Nanobody design against a gliding motility-associated protein domain

The surface covered by the nanobody was a mixture of β-strands and loops, bearing aliphatic and aromatic side chains interspersed with asparagines and threonines. It belonged to a gliding motility-associated C-terminal domain-containing protein from Sporocytophaga sp., and the sequence used may represent a single domain. All structures and binding effects described here were computed, and none was measured.

Target sequence: ILTNLEGGLVFKPSNPAPNNVFKITVPNLSNTKLEVLNASGVTVYPESTFLQWDGKDTNGEACANGTYRFNIKVNGTVIYQGQLILKRM

Starting nanobody (VHH) sequence: EVQLQASGGGLVQAGGSLRLSCAASGSLSFGMVFAWYRQSPGKERELVAKSIFNYKEYADSVKGRFTISNDAAKNTVDLQMNSLKPEDTAVYYCNAQRFVPTPNQLKGSEVWGQGTQVTVSS

Modelled complex:
């Protein structure tokens, strides 16, 4: 498993489109999904083949500034874990 | 600055076997997405095998004959080629996907190496 849990990615949903979403660009991989969790391990973006996250939780509410984790999964296996730092202006 | 080096090619009779190896020069930090491609003269490069962690895919023309594997000790990705046929003759290239953090994105970025010639005689 690859990890980038140190020095996470800064994500700024207040940026102008198209830089207002966090996205994963991967090669042609079958069944690739993105999942995002908050610092407490609670899922805020359930796994999805739509490889973008707009910084909103499952209720559509804006997620707070802070540290989040993301998983990239292929066929149910996590192949990459990373850290996001969400910053709204 | 990181380059992949494919090696292990050569001349072999039909029905024979070869093992190709793909290594990076310098300090190794491959992504977990590796692939082997091949190219015959006048044709486009085609996917042969892909390895994503424990998940593996193969072109239909090589299923059952070729096996992609990782050697963590050597930090290489190998392609074991068995039951070789003249149509397997090609230059074989390895490819690795690196995950590169950029603002708002995690991008996959491909790294290619120089090829190794495989020639299968009838």
């Amino acid at each position: 498993i690859l990890t980038n849990l140190e020095g996470g990615l800064v994500f700024k949903p207040s940026n102008p489109a198209p830089n207002n979403v966090f996205k994963i660009t991967v090669p042609n991989l079958s069944n690739t999904k993105l999942e995002v969790l908050n610092a407490s391990g609670v899922t805020v973006y359930p796994e999805s083949t739509f490889l973008q996250w707009d910084g909103k939780d499952t209720n559509g509410e804006a997620c707070a500034n802070g540290t989040y984790r993301f998983n990239i999964k292929v066929n149910g296996t996590v192949i990459y874990q990373g850290q996001l730092i969400l910053k709204r202006m | 600055e990181v380059q992949l080096q494919a090696s292990g090619g050569g001349l072999v009779q039909a029905g024979g076997s070869l093992r190709l190896s793909c290594a990076a020069s310098g300090s190794l930090s491959f992504g977990m997405v590796f692939a082997w491609y091949r190219q015959s003269p006048g044709k486009e490069r085609e996917l042969v095998a892909k390895s994503i962690f424990n998940y593996k895919e193969y072109a239909d023309s090589v299923k059952g004959r070729f096996t992609i594997s990782n050697d963590a000790a050597k930090n290489t990705v190998d392609l074991q080629m068995n039951s070789l046929k003249p149509e397997d003759t090609a230059v074989y290239y390895c490819n690795a996907q690196r995950f590169v953090p950029t603002p708002n994105q995690l991008k996959g970025s491909e790294v290619w190496g120089q090829g190794t010639q495989v020639t299968v005689s009838s």

Residues are numbered sequentially along each chain, not by an antibody numbering scheme. All changes were made in the nanobody, and each mutant was built on and compared with the current lead. At first this was the starting sequence, which could not be placed on the target with confidence.

The first mutant, L106R in CDR3, was predicted to bind more weakly. It exchanged a hydrophobic side chain for a long, charged one, but neither version had a reliable binding mode, so no contact could explain the difference. The leucine was kept.

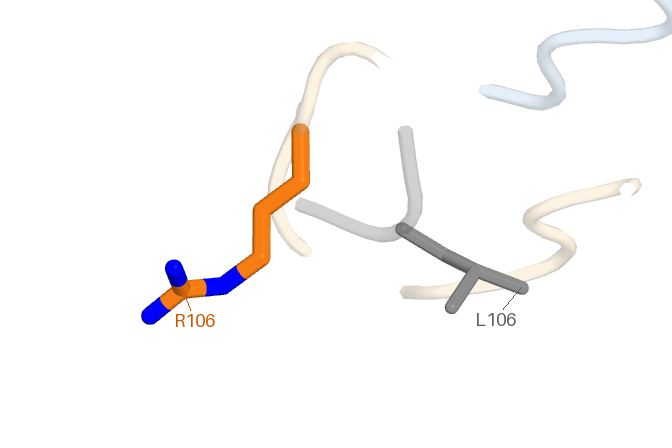
The L106R site, with no target residue near enough to draw; close-ups show old side chains in gray, new ones in orange and target residues in blue. In every panel, a dashed line is a polar contact in that particular model; the description keeps to bonds found in a majority of the models.

Changing P103G and S109E together in CDR3 was expected to enhance affinity. A defined binding mode emerged, in which Gly103 formed a main-chain hydrogen bond with target Val10, while Glu109 made no lasting contact. Replacing proline frees a backbone NH and allows more conformations, which may have helped the loop lie along the target, although neither change was tested alone. This mutant became the current lead.

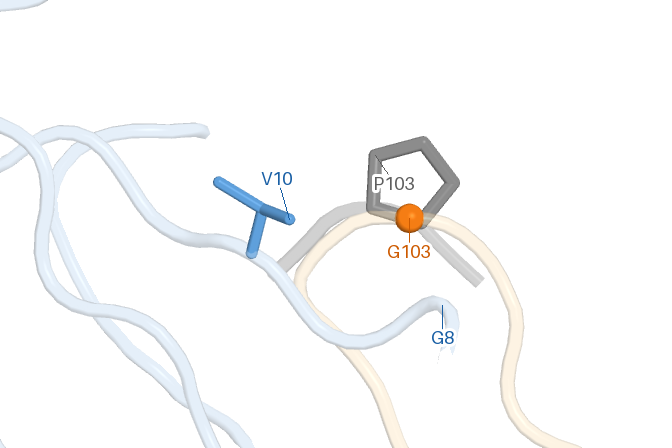
P103G beside target Gly8 and Val10.

The CDR3 pair N104V and L106H was predicted to weaken binding. In the current lead, Asn104 rested against target Phe11, and its side chain hydrogen-bonded to the backbone of Pro18 and Val21. Leu106 sat among target Leu9, Phe22, Phe70 and Tyr80. The main chain also paired with the target like a β-strand, Asn104 with Lys23 and Leu106 with Lys23 and Thr25. The mutant had no dependable placement, plausibly because it removed a polar anchor and put a polar ring into a hydrophobic site.

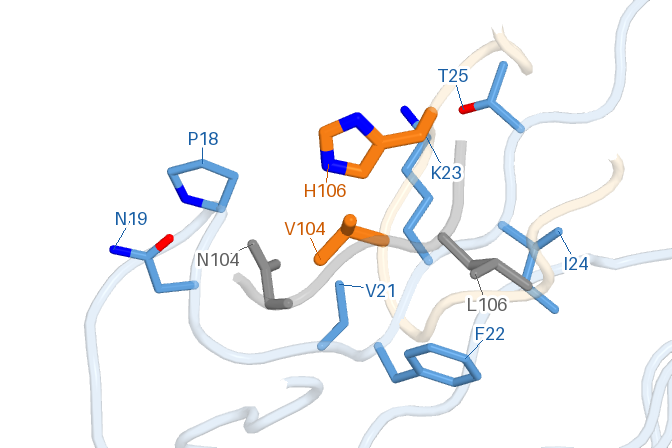
N104V and L106H with target Pro18, Asn19 and Val21 through Thr25.

With N104D and L106F at the same positions, binding was predicted to be much weaker. The model no longer settled on a binding mode. Aspartate resembles asparagine in shape but cannot donate hydrogen bonds to backbone carbonyls, and phenylalanine may have been too bulky for the leucine's site. Either could have been responsible.

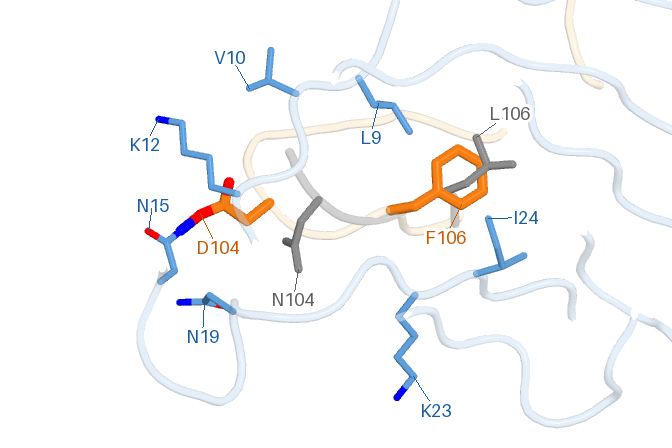
N104D and L106F near target Leu9, Val10, Asn19, Lys23 and Ile24.

A triple CDR3 mutant, P101W, G103L and N104Y, was expected to reduce affinity sharply. Pro101 had lain against target Leu9, Gly103 had bonded to Val10, and Asn104 had held the loop around Pro18. After all three were enlarged, no reliable complex was found, perhaps because this closely fitted stretch had little room for bulk.

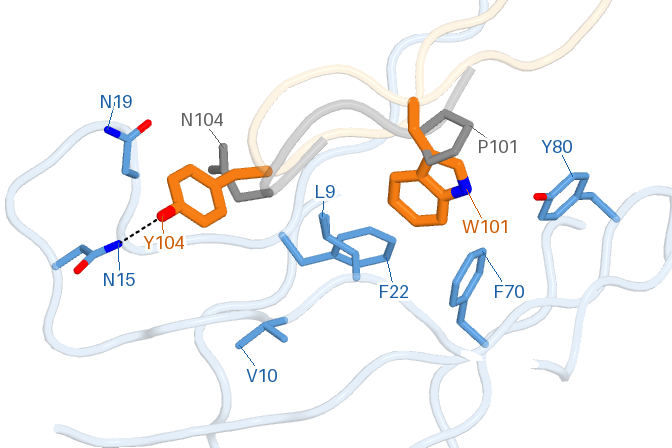
P101W and N104Y among target Leu9, Val10, Asn19, Phe22, Phe70 and Tyr80.

Combining P101L with N104Y gave a mutant predicted to bind more weakly. Its position on the target was uncertain even with Gly103 intact. Leucine could in principle preserve the hydrophobic contact with target Leu9, but it lacks proline's rigidity, and tyrosine was unlikely to reproduce the short-range hydrogen bonds of Asn104.

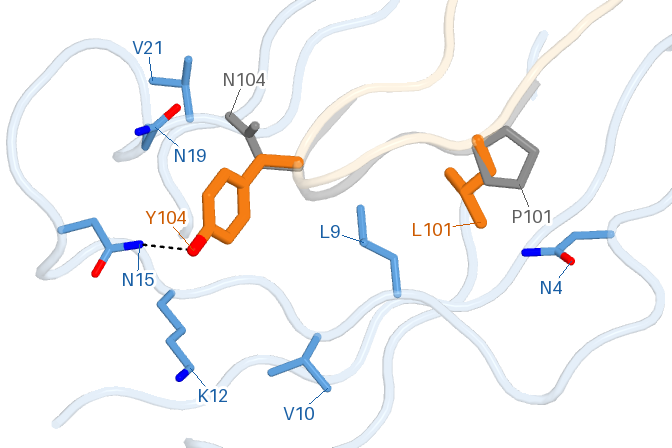
P101L and N104Y near target Asn4, Leu9, Val10, Asn19 and Val21.

P101N with N104L was expected to lower affinity. This put a polar residue where proline had met target Leu9 and a nonpolar one where asparagine had bonded to the target backbone. The binding mode became indistinct, consistent with a chemical mismatch at either site.

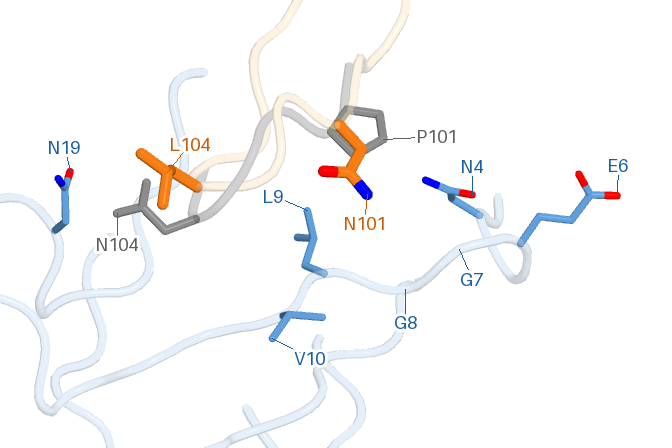
P101N and N104L near target Asn4, Gly8, Leu9, Val10 and Asn19.

The single change N104G was predicted to make binding weaker. Glycine adds no bulk and can still make main-chain hydrogen bonds, yet the defined complex was lost. This isolated position 104 and suggested that the asparagine side chain itself mattered, through its bonds to target Pro18 and Val21 and its contact with Phe11. The current lead remained the P103G and S109E mutant.

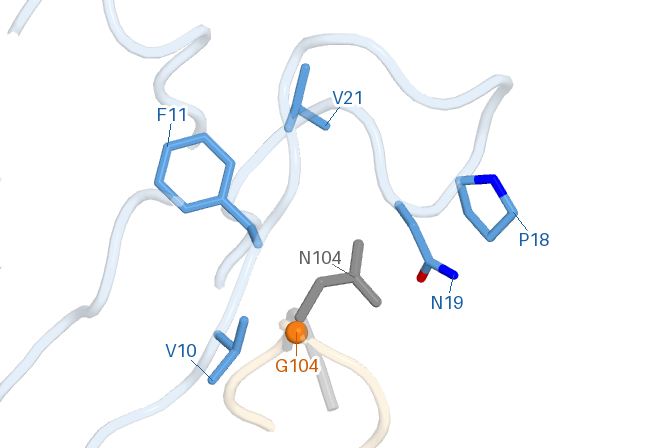
N104G with target Val10, Phe11, Pro18, Asn19 and Val21.

In CDR1, F30W was predicted to make the nanobody bind more tightly. Neither aromatic residue touched the target consistently, but Gln97 in CDR3 gained a hydrogen bond to the backbone of target Pro27. Any benefit was probably indirect, perhaps through the way the loops supported one another. Trp30 was carried into the current lead.

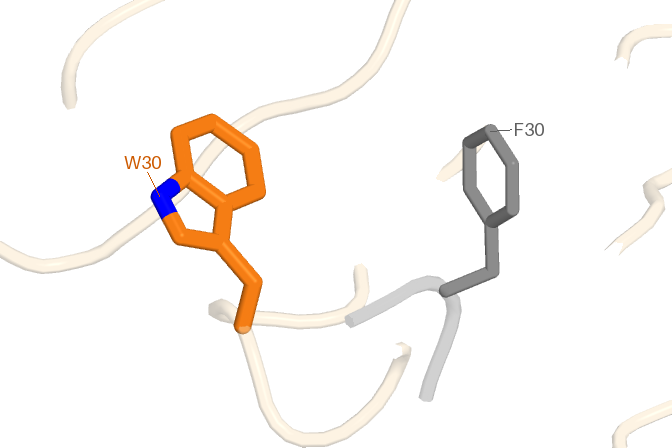
The F30W site, with no target residue within drawing range.

The CDR2 change F53G was expected to leave affinity essentially unchanged. Phe53 had leaned on target Ile1, whereas glycine only grazed Thr77 and Ile79. Binder Ile52 also lost its contact with target Ile79, and Gln97 its bond to Pro27. The ring and these contacts therefore appeared dispensable, but the change was not adopted.

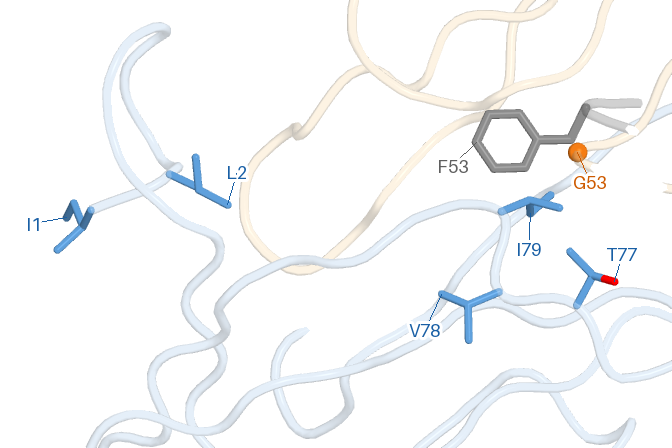
F53G with target Ile1, Leu2, Thr77, Val78 and Ile79.

N104G, now made on the Trp30 background, was predicted to bind more weakly. Removing the side chain that engaged target Phe11, Pro18 and Val21 again left the placement unresolved. The tryptophan evidently could not compensate for it.

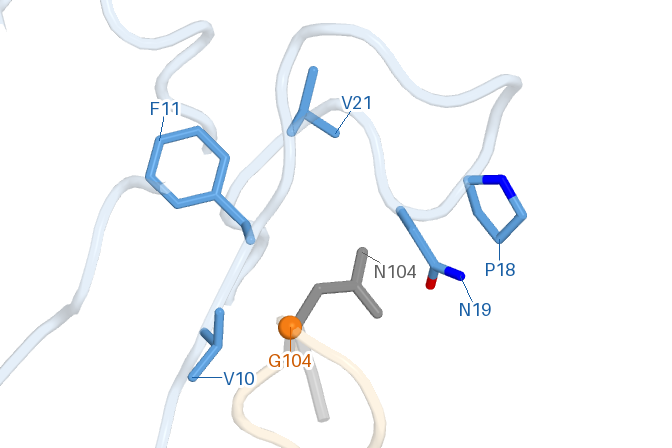
N104G in the Trp30 background, beside target Val10, Phe11, Pro18, Asn19 and Val21.

Together, Q97F, N104V and E110F in CDR3 were expected to reduce affinity. The complex stayed defined. Phe97 traded the hydrogen bond to target Pro27 for packing against Val26, Pro27 and Leu29, and Phe110 lay on Pro27 where glutamate had bonded to Asn28. Val104 touched target Asn19 and kept the main-chain bond to Lys23, but lost the bonds to Pro18 and Val21. Elsewhere, binder Gly103 and Lys50 lost their bonds to target Val10 and Asn28. The added hydrophobic contact apparently did not repay the missing polar interactions.

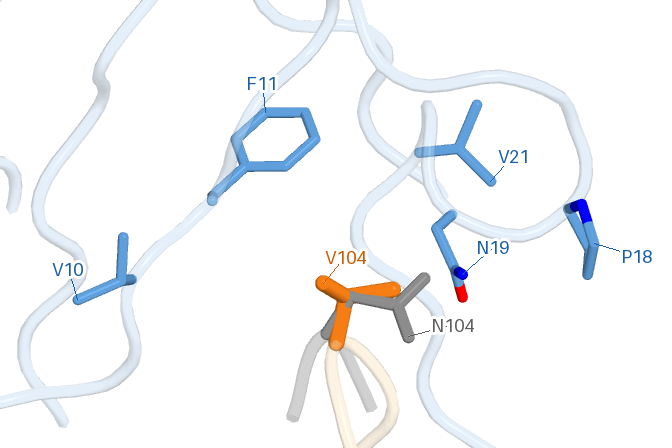
N104V with target Val10, Phe11, Pro18, Asn19 and Val21.

For T102V in CDR3, weaker binding was predicted. Thr102 had only brushed target Leu9, and valine made no persistent contact. Binder Gln105 gained a contact with target Lys23, but the neighbouring Gly103 lost its bond to Val10. Swapping a hydroxyl for a methyl group may thus have altered the shape of the loop. The F30W mutant remained the current lead.

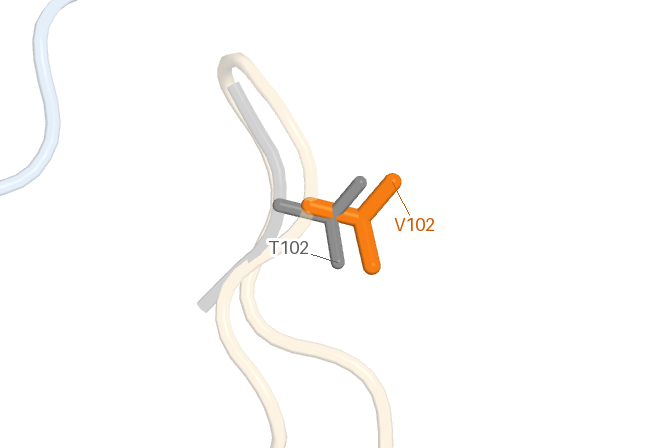
The T102V site, with no target residue close enough to appear.

M32R in CDR1, combined with F53G and Y55R in CDR2, was predicted to bind much more tightly. Met32 had made no stable contact, whereas Arg32 packed against target Ile79 and paired with its main chain. Tyr55 had rested on target Asn75, while Arg55 hydrogen-bonded to that residue's backbone and to Thr77. Arginine suits both roles, having a long aliphatic stem and a tip rich in hydrogen-bond donors. Gly53 passed lightly over target Thr77 and Ile79.

The surrounding interface shifted as well. Binder Ser29 gained contact with target Tyr80 and Val33 with Ile79, and Gln97 switched its hydrogen bond from Pro27 to Asn28. Binder Lys50 and Ile52 released target Asn28 and Ile79, respectively. Since F53G alone had been neutral, one or both arginines probably contributed, though the glycine may have made room for them. All three changes entered the current lead.

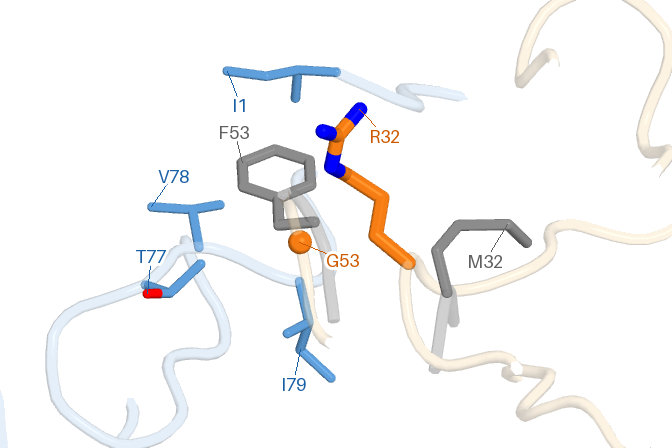
M32R and F53G with target Ile1, Thr77, Val78 and Ile79.

The CDR3 changes L106M and G108D were expected to reduce affinity substantially. Met106 kept the leucine's main-chain bonds and its contacts with target Phe22, Phe70 and Tyr80, and also reached Leu9 and Ile24. Asp108 kept the glycine's main-chain bond to target Thr25, touched Val26 and bonded to Asn28, while binder Gln97 lost its own bond to Asn28. These mostly richer contacts did not explain the outcome. Partial burial of a charge or strain at the former glycine were possible costs.

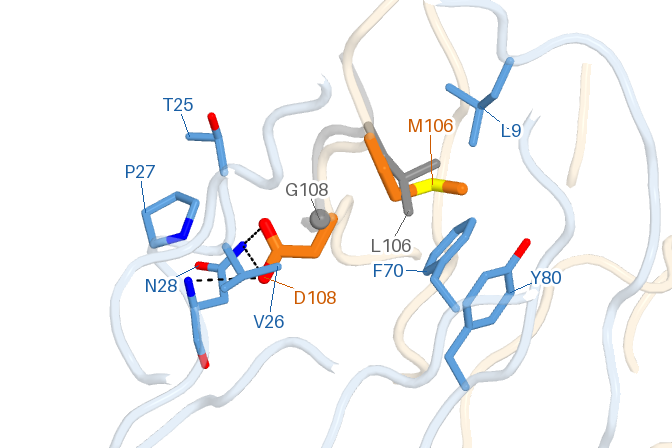
L106M and G108D with target Leu9, Thr25 through Asn28, Phe70 and Tyr80.

A mutant carrying T102S, N104G and E110N in CDR3 was predicted to bind far more weakly. Position 102 had no steady contact as either residue. Gly104 lost the hydrogen bonds to target Pro18, Val21 and Lys23, and Asn110 only skimmed Asn28, against which glutamate had packed. Binder Gln97 and Leu106 also lost contacts with target Asn28 and Phe22. The earlier single mutants made N104G a likely contributor, though perhaps not the only one.

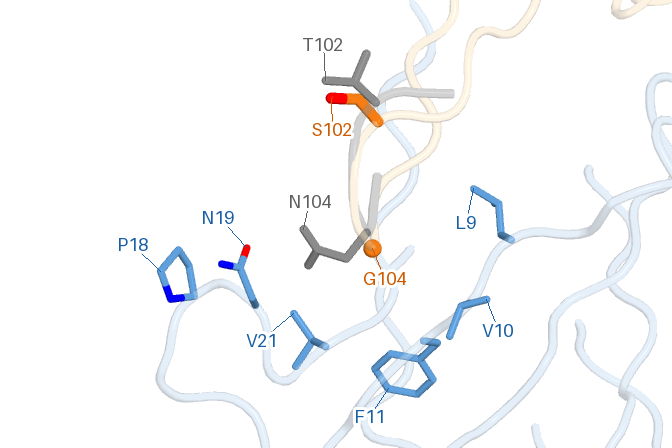
T102S and N104G near target Leu9, Val10, Phe11, Pro18, Asn19 and Val21.

S29L in CDR1, with L106A and G108R in CDR3, was expected to lower affinity greatly. Binder Ser29 had hydrogen-bonded to target Tyr80 and the backbone of Asn4, which a leucine side chain cannot do. Alanine was probably too short to fill the aromatic site occupied by Leu106, and arginine added bulk where Gly108 had paired with target Thr25. No convincing binding mode remained, and the three effects could not be separated.

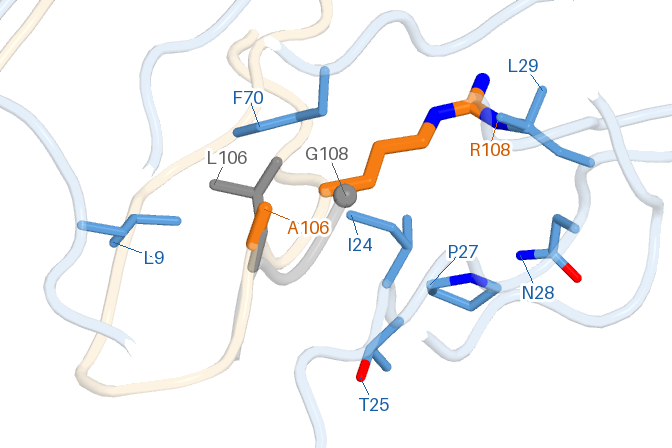
L106A and G108R with target Leu9, Ile24, Thr25, Pro27, Asn28, Leu29 and Phe70.

The best design overall carried F30W, M32R, F53G, Y55R, P103G and S109E. It was predicted to bind much more tightly than the starting nanobody, with moderate confidence in the modelled interface.

Final nanobody sequence: EVQLQASGGGLVQAGGSLRLSCAASGSLSWGRVFAWYRQSPGKERELVAKSIGNRKEYADSVKGRFTISNDAAKNTVDLQMNSLKPEDTAVYYCNAQRFVPTGNQLKGEEVWGQGTQVTVSS

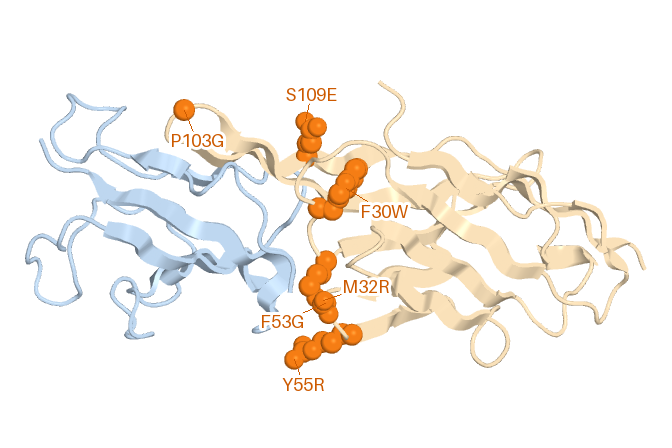
The final complex, with the target in pale blue, the binder in pale orange and side chains that differ from the start as orange spheres.

Against this target, the predictions favored a CDR3 whose main chain paired with target Lys23 and Thr25 through positions 104, 106 and 108. The clearest side-chain preference was asparagine at 104, a compact hydrogen-bond donor for the backbone of target Pro18 and Val21. Leucine at 106 suited the aromatic group of target Phe22, Phe70 and Tyr80, and glycine was favored at 108, although the evidence for both came largely from combined changes. Binder Phe99, which was never varied, covered target Val26, Ile72, Ile79 and Tyr80, while Pro101 met Leu5, and Gln97 and Glu110 engaged Asn28.

The favored design also held the target from Asn75 to Tyr80, with a small hydroxyl residue at binder position 29, arginines at 32 and 55, and valine at 33. Trp30 and the Gly103 and Glu109 pair were worth keeping, despite making no steady contact in the final model. The predictions argued against replacing Asn104 or Leu106, enlarging the residues at 101, 103 and 108, placing valine at 102, or trading hydrogen bonds for hydrophobic bulk. Additional contacts alone were not a reliable sign of tighter predicted binding.